Side-chain swaps in an antibody Fv directed at acylphosphatase

The target was acylphosphatase: MFRIHVMVSGDVQGVWFRISTQDKANELGLTGWVKNLFSNAVEIVAEGDMDNLALLAGWLQDGPPNATVDKISIEWEEKEESEFSSFEIHR

The starting Fv comprised a heavy (VH) and a light (VL) variable domain: VH: EVQLQQSGAELVKPGASVKISCKASGYSFKDYLMNWVKQSRGKSLEWIGYIVSNGDLTNYNQRFKGKATLTVDKSSSTAYIQLNSLTSEDSAVYYCARFIPLRRKTFDYWGQGTSVTVSS VL: DIVMTQTTSSLSASLGDRVTISCRASQDVGNYLNWYQQKPDGTVKLLLYYVSNLASGVPSRFSGSGSGTDYSLTISNLEPEDIATYYCQQRRSLPSTFGGGTKLEIK

The predicted pose of the binder on its target:
Amino acid sequence: MFRIHVMVSGDVQGVWFRISTQDKANELGLTGWVKNLFSNAVEIVAEGDMDNLALLAGWLQDGPPNATVDKISIEWEEKEESEFSSFEIHR
Amino acid sequence: EVQLQQSGAELVKPGASVKISCKASGYSFKDYLMNWVKQSRGKSLEWIGYIVSNGDLTNYNQRFKGKATLTVDKSSSTAYIQLNSLTSEDSAVYYCARFIPLRRKTFDYWGQGTSVTVSS
Amino acid sequence: DIVMTQTTSSLSASLGDRVTISCRASQDVGNYLNWYQQKPDGTVKLLLYYVSNLASGVPSRFSGSGSGTDYSLTISNLEPEDIATYYCQQRRSLPSTFGGGTKLEIK
Repeated sequence: MFRIHVMVSGDVQGVWFRISTQDKANELGLTGWVKNLFSNAVEIVAEGDMDNLALLAGWLQDGPPNATVDKISIEWEEKEESEFSSFEIHR
Repeated sequence: EVQLQQSGAELVKPGASVKISCKASGYSFKDYLMNWVKQSRGKSLEWIGYIVSNGDLTNYNQRFKGKATLTVDKSSSTAYIQLNSLTSEDSAVYYCARFIPLRRKTFDYWGQGTSVTVSS
Repeated sequence: DIVMTQTTSSLSASLGDRVTISCRASQDVGNYLNWYQQKPDGTVKLLLYYVSNLASGVPSRFSGSGSGTDYSLTISNLEPEDIATYYCQQRRSLPSTFGGGTKLEIK
């Protein structure tokens, strides 16, 4: 069980980024959350299997069609148990 | 129809490098992991690592760090493995294989294999 | 690393026979256990995934069973095209690891 903590910056707010991330995470069976930051970045925390997290990280390189991702940072952490039961959009 | 077509056999000298290609067709290349597997003559299969086809995120078997470098070219739907500082121990058949995630966690399609022979 | 052991490296059987190939893991793999068939020409294809699920196009004479650390592949009614080497694989944890293979020959 792993967790990633991702920060995405660029033209990433107001382009359906959060909803698209939730859809992708659900497709991959991941739990966690996504939210917009005041800094015009998007923050994602996802938990699950390493392979599925790697696929989410790959998708986040581009995001949804109207997004432009300028920078992405990813931190990995090994977990024994999940802290989340679903993948939610936070405010 | 999913197909993984690998480049042809390689005969190389010790100390050289080789780059093997794996061209994917019949599916959305960007949405999957590409894995690489080594099989030395008369031996079992060894997992080398994978690369996320959309990006440069890799995960390597520790035994192959520094030996193998995985890359992709999304525009041609092609994955690559580069093997460096070749020795006779690197002589093997190398396979690419597509990973199916979630509950299956399996290699559902394999390339035909690429033989690498390192001779002095 | 999880060590996968196939104690039988080679076996010989007659057409129509029922054969069982064993695979043991050094620790519980949570049923993330797959089987692959490698033909003599080197081509590899998925046979079974998650212990007992048949891959597309695989005949029903192939079946899988087991749990925890002990798994097996059974081939009923052996056919000439079943001449191959069979590998188990765990995908519970990385690095993914394979058994040593069991080469099946038809008498």

Numbering is sequential along each chain. Binder residues carry a VH or VL prefix, and unprefixed residues belong to the target.

The site was largely helical, with nonpolar Leu28, Ala54 and Leu55 alongside acidic Asp49, Asp51 and Asp62. At the start, VH Leu102 lay against Leu28, the CDR-H2 loop covered Ala54, and VH Leu33 and VH Pro101 met Leu55. Salt bridges joined VH Lys105 to Asp49 and Asp51, VL Arg91 to Asp51, and VH Lys30 to Asp62. All structures and effects on binding described here were computed predictions, not measurements.

Round 1. Following VH Leu33Lys, VH Tyr50Asn and VL Arg91Asn, the Fv was predicted to bind far less tightly than the starting design. The original side chains had covered Leu55 and Ala54 and paired with Asp51, whereas the variant could not be placed reliably. Losing nonpolar packing and a salt bridge together was a plausible cause.

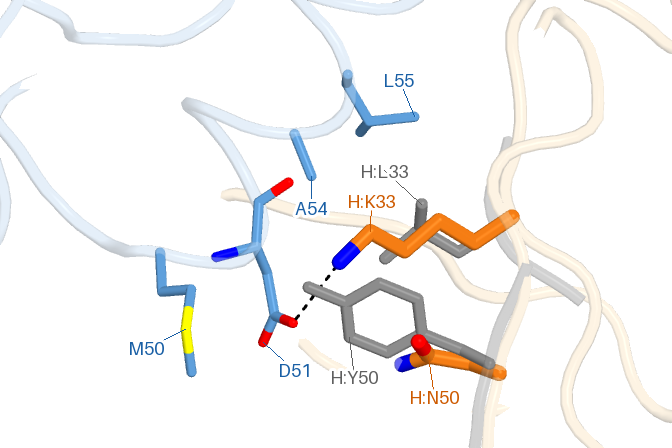
VH Leu33Lys and VH Tyr50Asn, with old side chains gray, new ones orange, and target Met50, Asp51, Ala54 and Leu55 blue. Throughout, dashed lines are the polar contacts of just the one model drawn; the description keeps to bonds found in a majority of the models.

Round 2. The combination of VH Lys30Arg, VL Arg91Trp and VL Leu94Ala was computed to be detrimental to binding. VH Arg30 kept the bridge to Asp62, but VL Trp91 offered Asp51 a hydrogen bond and packing in place of a charge, and VL Ala94 lost a faint contact with Met50 and Asp51. The missing charge may have outweighed gains elsewhere, including a bridge from VH Asp31 to Lys24.

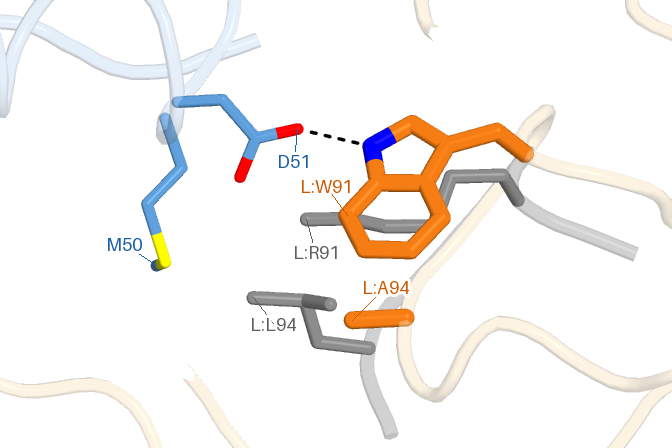
VL Arg91Trp and VL Leu94Ala beside target Met50 and Asp51.

Round 3. With VH Arg103Tyr, modelled affinity was about the same. Neither side chain engaged the target steadily, and the starting Fv remained the working design.

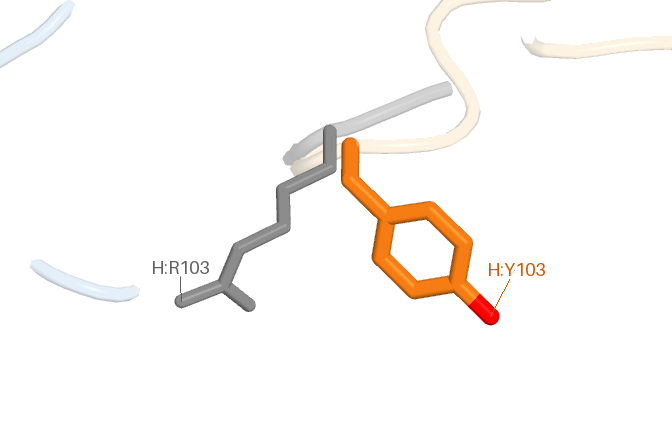
VH Arg103Tyr, with no target residue near enough to draw.

Round 4. VH Asp31Gln, VH Leu33Trp and VH Asn59Leu gave far weaker predicted binding, with no dependable pose. VH Asp31 and VH Asn59 had only grazed the target, while VH Leu33 had rested on Asp51 and Leu55. Tryptophan may have been too bulky there, although it was not tested alone.

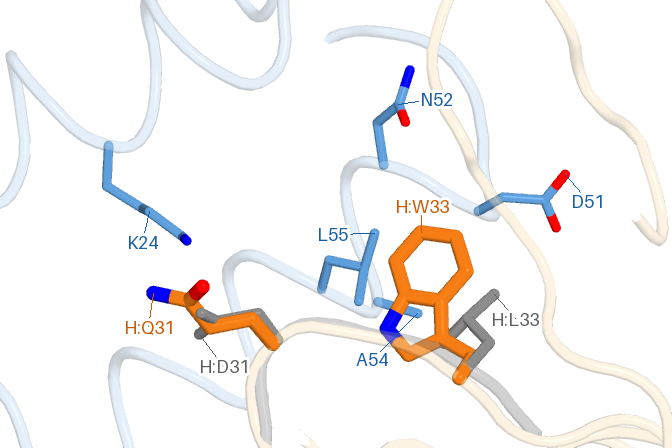
VH Leu33Trp and VH Asp31Gln laid onto the earlier pose, near target Lys24, Asp51 and Leu55.

Round 5. VH Tyr32Gln with VL Leu94Phe made the modelled Fv stick less tightly. VL Phe94 packed more fully against Met50 and Asp51, and VH Gln32 brushed Leu55 as the tyrosine had. However, Asp62 lost its links to VH Lys30 and VH Asn54, which a new bridge from VH Asp31 to Lys24 apparently did not repay.

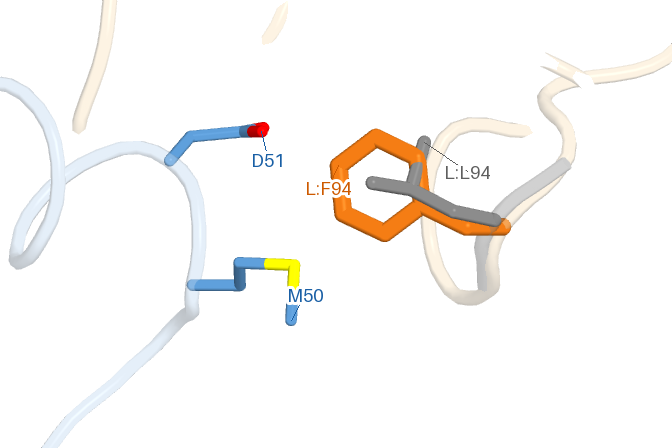
VL Leu94Phe beside target Met50 and Asp51.

Round 6. With VH Phe99Tyr, VH Leu102Pro and VL Arg91Lys, the predicted grip tightened. VH Tyr99 still lay on Asp51, but now also reached Leu55 and hydrogen-bonded to Asn52. VH Pro102 preserved the Leu28 packing and the backbone hydrogen bond to Asn52, and VL Lys91 preserved the Asp51 bridge, although VH Lys30 let go of Asp62. The added hydroxyl and a proline-stiffened loop may both have helped. All three swaps entered the working design.

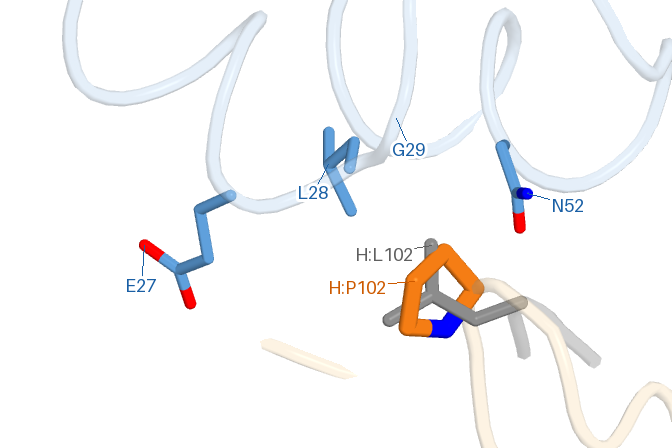
VH Leu102Pro among target Glu27, Leu28, Gly29 and Asn52.

Round 7. Following VH Arg103Tyr on this new background, the Fv was expected to bind more tightly, and the swap was kept. The arginine had made no lasting contact, but the tyrosine settled against Gly29, where the lack of a side chain lets a ring approach the backbone. Since the same swap had been neutral in round 3, the round 6 changes had probably positioned the loop for it.

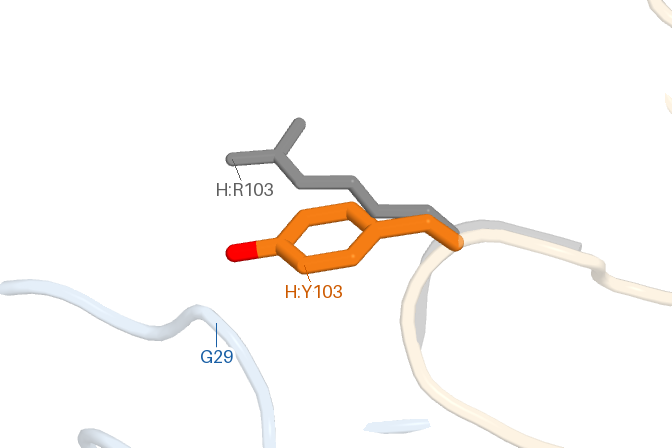
VH Arg103Tyr beside target Gly29.

Round 8. Together, VH Leu33Phe, VH Tyr103Phe and VL Leu94Phe were predicted to be highly detrimental. VH Phe33 touched Asp51 as well as Leu55, and VL Phe94 stayed on Met50. In CDR-H3, however, VH Phe103 left Gly29 and VH Pro101 left Leu28. Either the missing hydroxyl or crowding by the new rings could have displaced that loop.

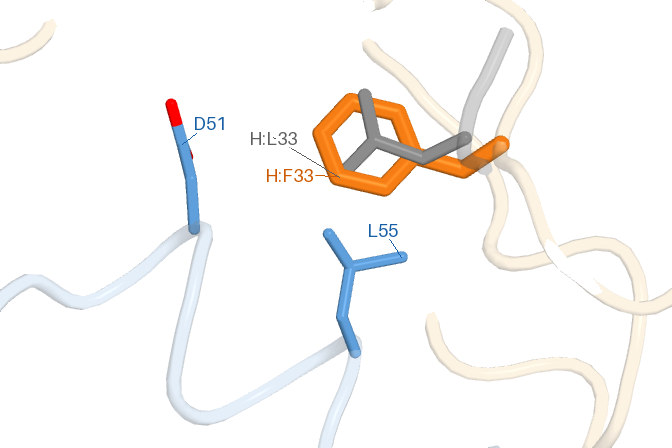
VH Leu33Phe beside target Asp51 and Leu55.

Round 9. The VL Leu94Arg variant's computed affinity seemed about equal to that of the working design. Arginine retained the Met50 packing and added a salt bridge to Asp51. That carboxylate already had VL Lys91 as a partner, so another charge perhaps offered little. The leucine stayed.

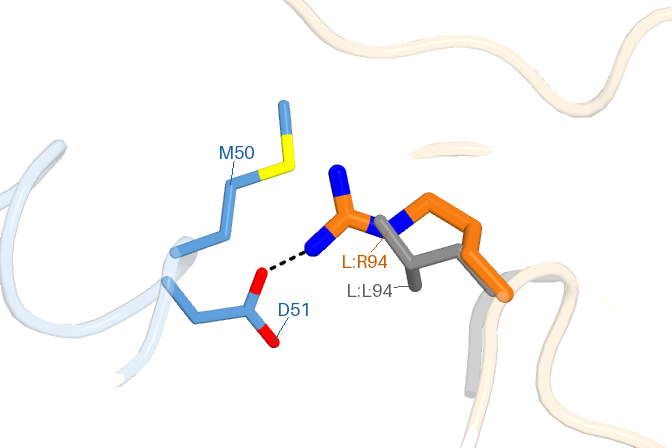
VL Leu94Arg beside target Met50 and Asp51.

Round 10. VH Leu57Ile with VH Pro101Phe gave stronger predicted binding. The packing at VH position 57 moved from Ala54 to Ala57, while VH Phe101 kept Leu28 and Leu55 and extended to Glu27. Elsewhere, VH Asp31 bridged to Lys24, VH Val52 reached Leu55, and VH Tyr99 hydrogen-bonded to Asp49. The larger ring plausibly covered the leucine patch more fully, but neither swap was isolated. Both were carried forward.

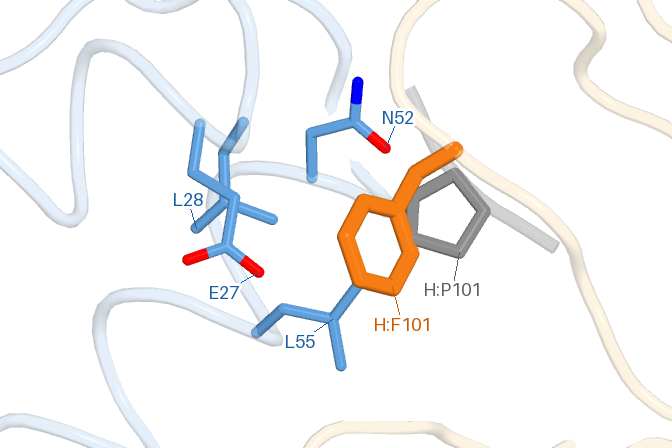
VH Pro101Phe among target Glu27, Leu28, Asn52 and Leu55.

Round 11. VH Ile100Thr, VH Pro102Lys and VL Leu94Arg made the Fv stick far less tightly in the prediction. VH position 100 had no stable contact before or after, and VL Arg94 bridged to Asp51. VH Lys102 surrendered the proline's hold on Leu28 and Asn52, and the indirect gains of round 10 disappeared, suggesting a disturbed CDR-H3.

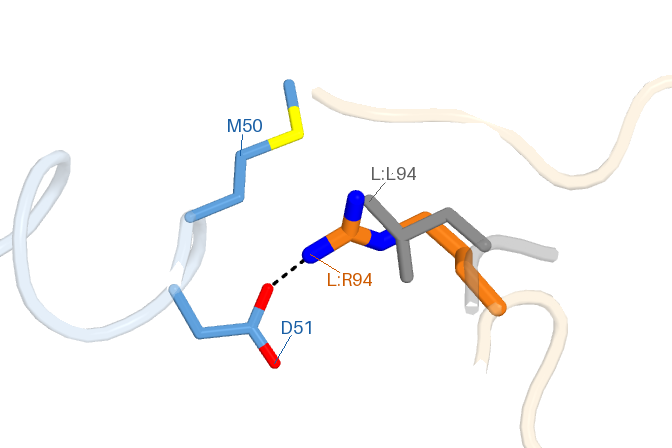
VL Leu94Arg with target Met50 and Asp51.

Round 12. With VL Leu94Arg alone, the modelled grip neither tightened nor loosened appreciably, and the swap was set aside. Arginine again kept Met50 and added the Asp51 bridge. The loss in round 11 therefore probably arose from the VH swaps.

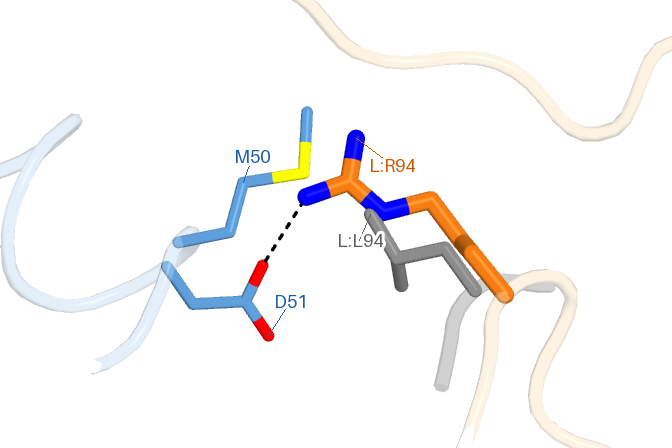
VL Leu94Arg near target Met50 and Asp51.

Round 13. Following VH Phe107Glu, the Fv was predicted to bind far less tightly. Neither residue held the target directly, yet the pose shifted, separating VH Tyr50 from Asp51 and VH Asp31 from Lys24. A phenylalanine at the base of CDR-H3 commonly packs between VH and VL, where a charge could unsettle the loops above.

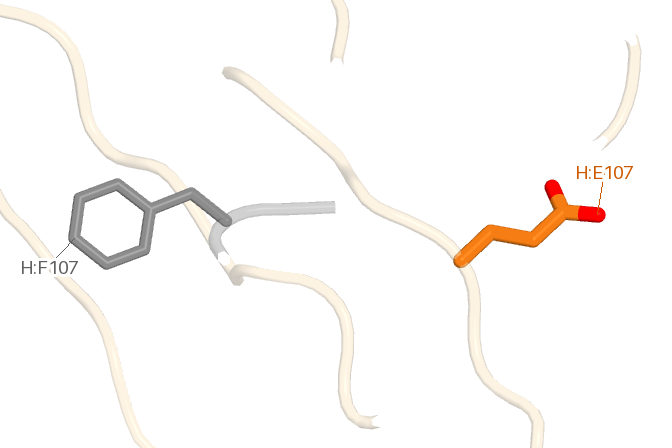
VH Phe107Glu, with the old binder laid onto the new pose and no target residue near enough to draw.

Round 14. The set of VH Tyr32Ile, VH Pro102Lys and VL Leu94Arg was computed to be strongly detrimental. VH Ile32 still skimmed Leu55, and VL Arg94 met only Met50. VH Lys102 again abandoned Leu28 and Asn52, while VH Tyr99 lost its Asp49 hydrogen bond and Asn52 packing. Either VH swap could have been responsible.

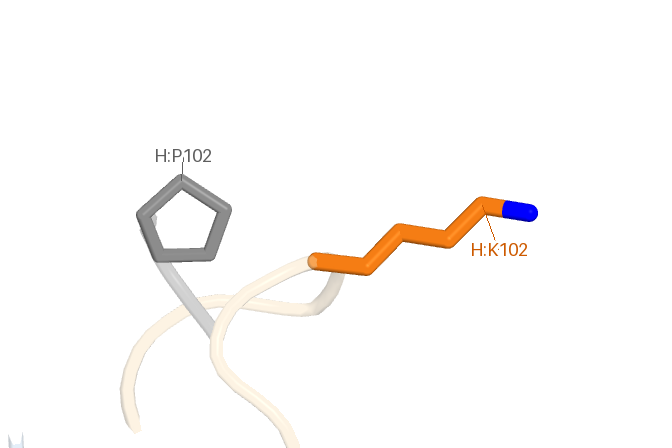
VH Pro102Lys, with the old binder laid onto the new pose and no target residue within drawing range.

Round 15. With VH Tyr32Ile by itself, predicted affinity was far lower. Its own contact did not explain this, since both residues merely grazed Leu55. However, VH Val52 came off Leu55, and VH Tyr99 suffered the same losses as in round 14. The ring of VH Tyr32 probably braced the neighbouring loops, a reading also consistent with round 5.

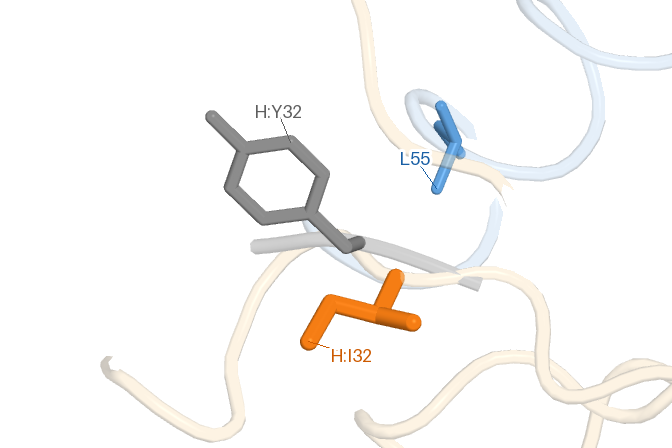
VH Tyr32Ile beside target Leu55.

Round 16. VH Pro102Lys with VL Leu94Arg gave far weaker computed binding than the working design. VH Lys102 once more lost Leu28 and Asn52, and new bridges from VL Arg94 to Asp51 and VH Lys30 to Asp62 did not compensate. Because the VL swap alone had been neutral, the lysine was the likely cause. Leucine and proline had both offered Leu28 a nonpolar surface, which a flexible, charged side chain evidently failed to replace.

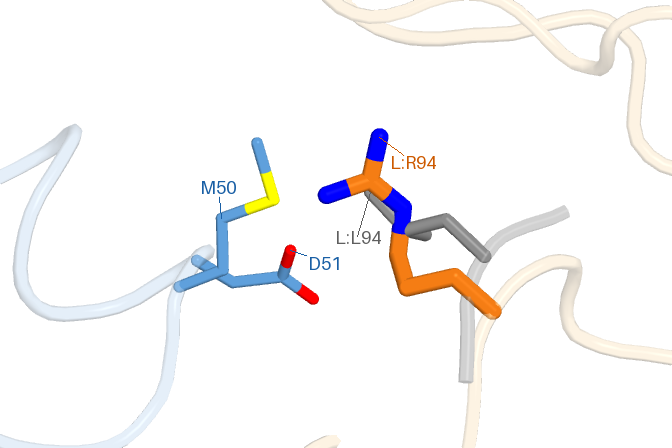
VL Leu94Arg alongside target Met50 and Asp51.

Round 17. VH Gly55Asp with VH Phe101Leu made the modelled Fv stick far less tightly, leaving no trustworthy pose. The glycine had lightly touched Gln61, and the phenylalanine had spanned Glu27, Leu28 and Leu55. Aspartate might have strained the CDR-H2 turn or been repelled by the acidic surface, and leucine might have covered too little.

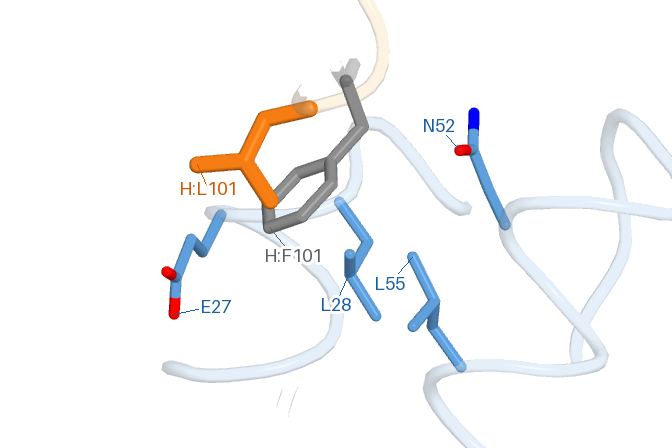
VH Phe101Leu among target Glu27, Leu28, Asn52 and Leu55.

Round 18. With VH Leu33Tyr and VL Leu94Trp, the predicted grip loosened greatly. The leucines had rested on Leu55 and Met50, respectively, and the variant's placement was too uncertain to assign contacts. Crowding was a reasonable inference, as with the aromatic residues at VH position 33 in rounds 4 and 8.

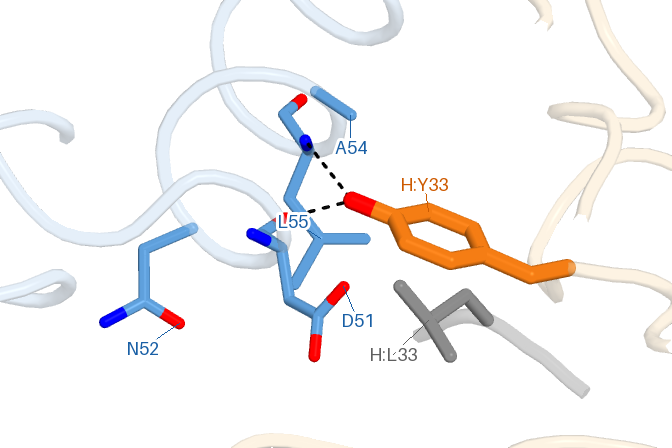
VH Leu33Tyr near target Asp51, Asn52, Ala54 and Leu55.

The best design was that of round 10, which had a confidently modelled interface and was predicted to bind far better than the start. It carried VH Leu57Ile, VH Phe99Tyr, VH Pro101Phe, VH Leu102Pro, VH Arg103Tyr and VL Arg91Lys.

Its sequence was: VH: EVQLQQSGAELVKPGASVKISCKASGYSFKDYLMNWVKQSRGKSLEWIGYIVSNGDITNYNQRFKGKATLTVDKSSSTAYIQLNSLTSEDSAVYYCARYIFPYRKTFDYWGQGTSVTVSS VL: DIVMTQTTSSLSASLGDRVTISCRASQDVGNYLNWYQQKPDGTVKLLLYYVSNLASGVPSRFSGSGSGTDYSLTISNLEPEDIATYYCQQKRSLPSTFGGGTKLEIK

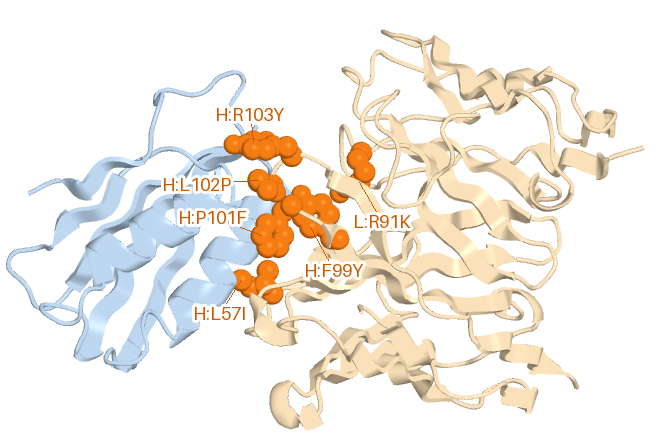
The final complex, with the target pale blue, the binder pale orange, and side chains that differ from the start as orange spheres.

Against this target, the predictions favored an aromatic, probably well-braced CDR-H3, with VH Phe101 and VH Pro102 on the leucine patch, VH Tyr103 on Gly29, and VH Tyr99 hydrogen-bonding to Asp49 and Asn52. Aliphatic side chains at VH positions 33, 52 and 57 covered Ala54, Leu55 and Ala57. Charged and polar partners completed the interface: VH Lys105 for Asp49, VL Lys91 and VH Tyr50 for Asp51, VH Asn54 for Asp62, and VH Asp31 for Lys24. An extra positive charge at VL position 94 brought no clear benefit.

The predictions disfavored lysine at VH position 102 and the loss of the rings at VH positions 32 and 107, even though those rings made little or no contact with the target. Charged or aromatic replacements for VH Leu33, and aromatic ones for VL Leu94, also fared poorly, although always in company with other swaps.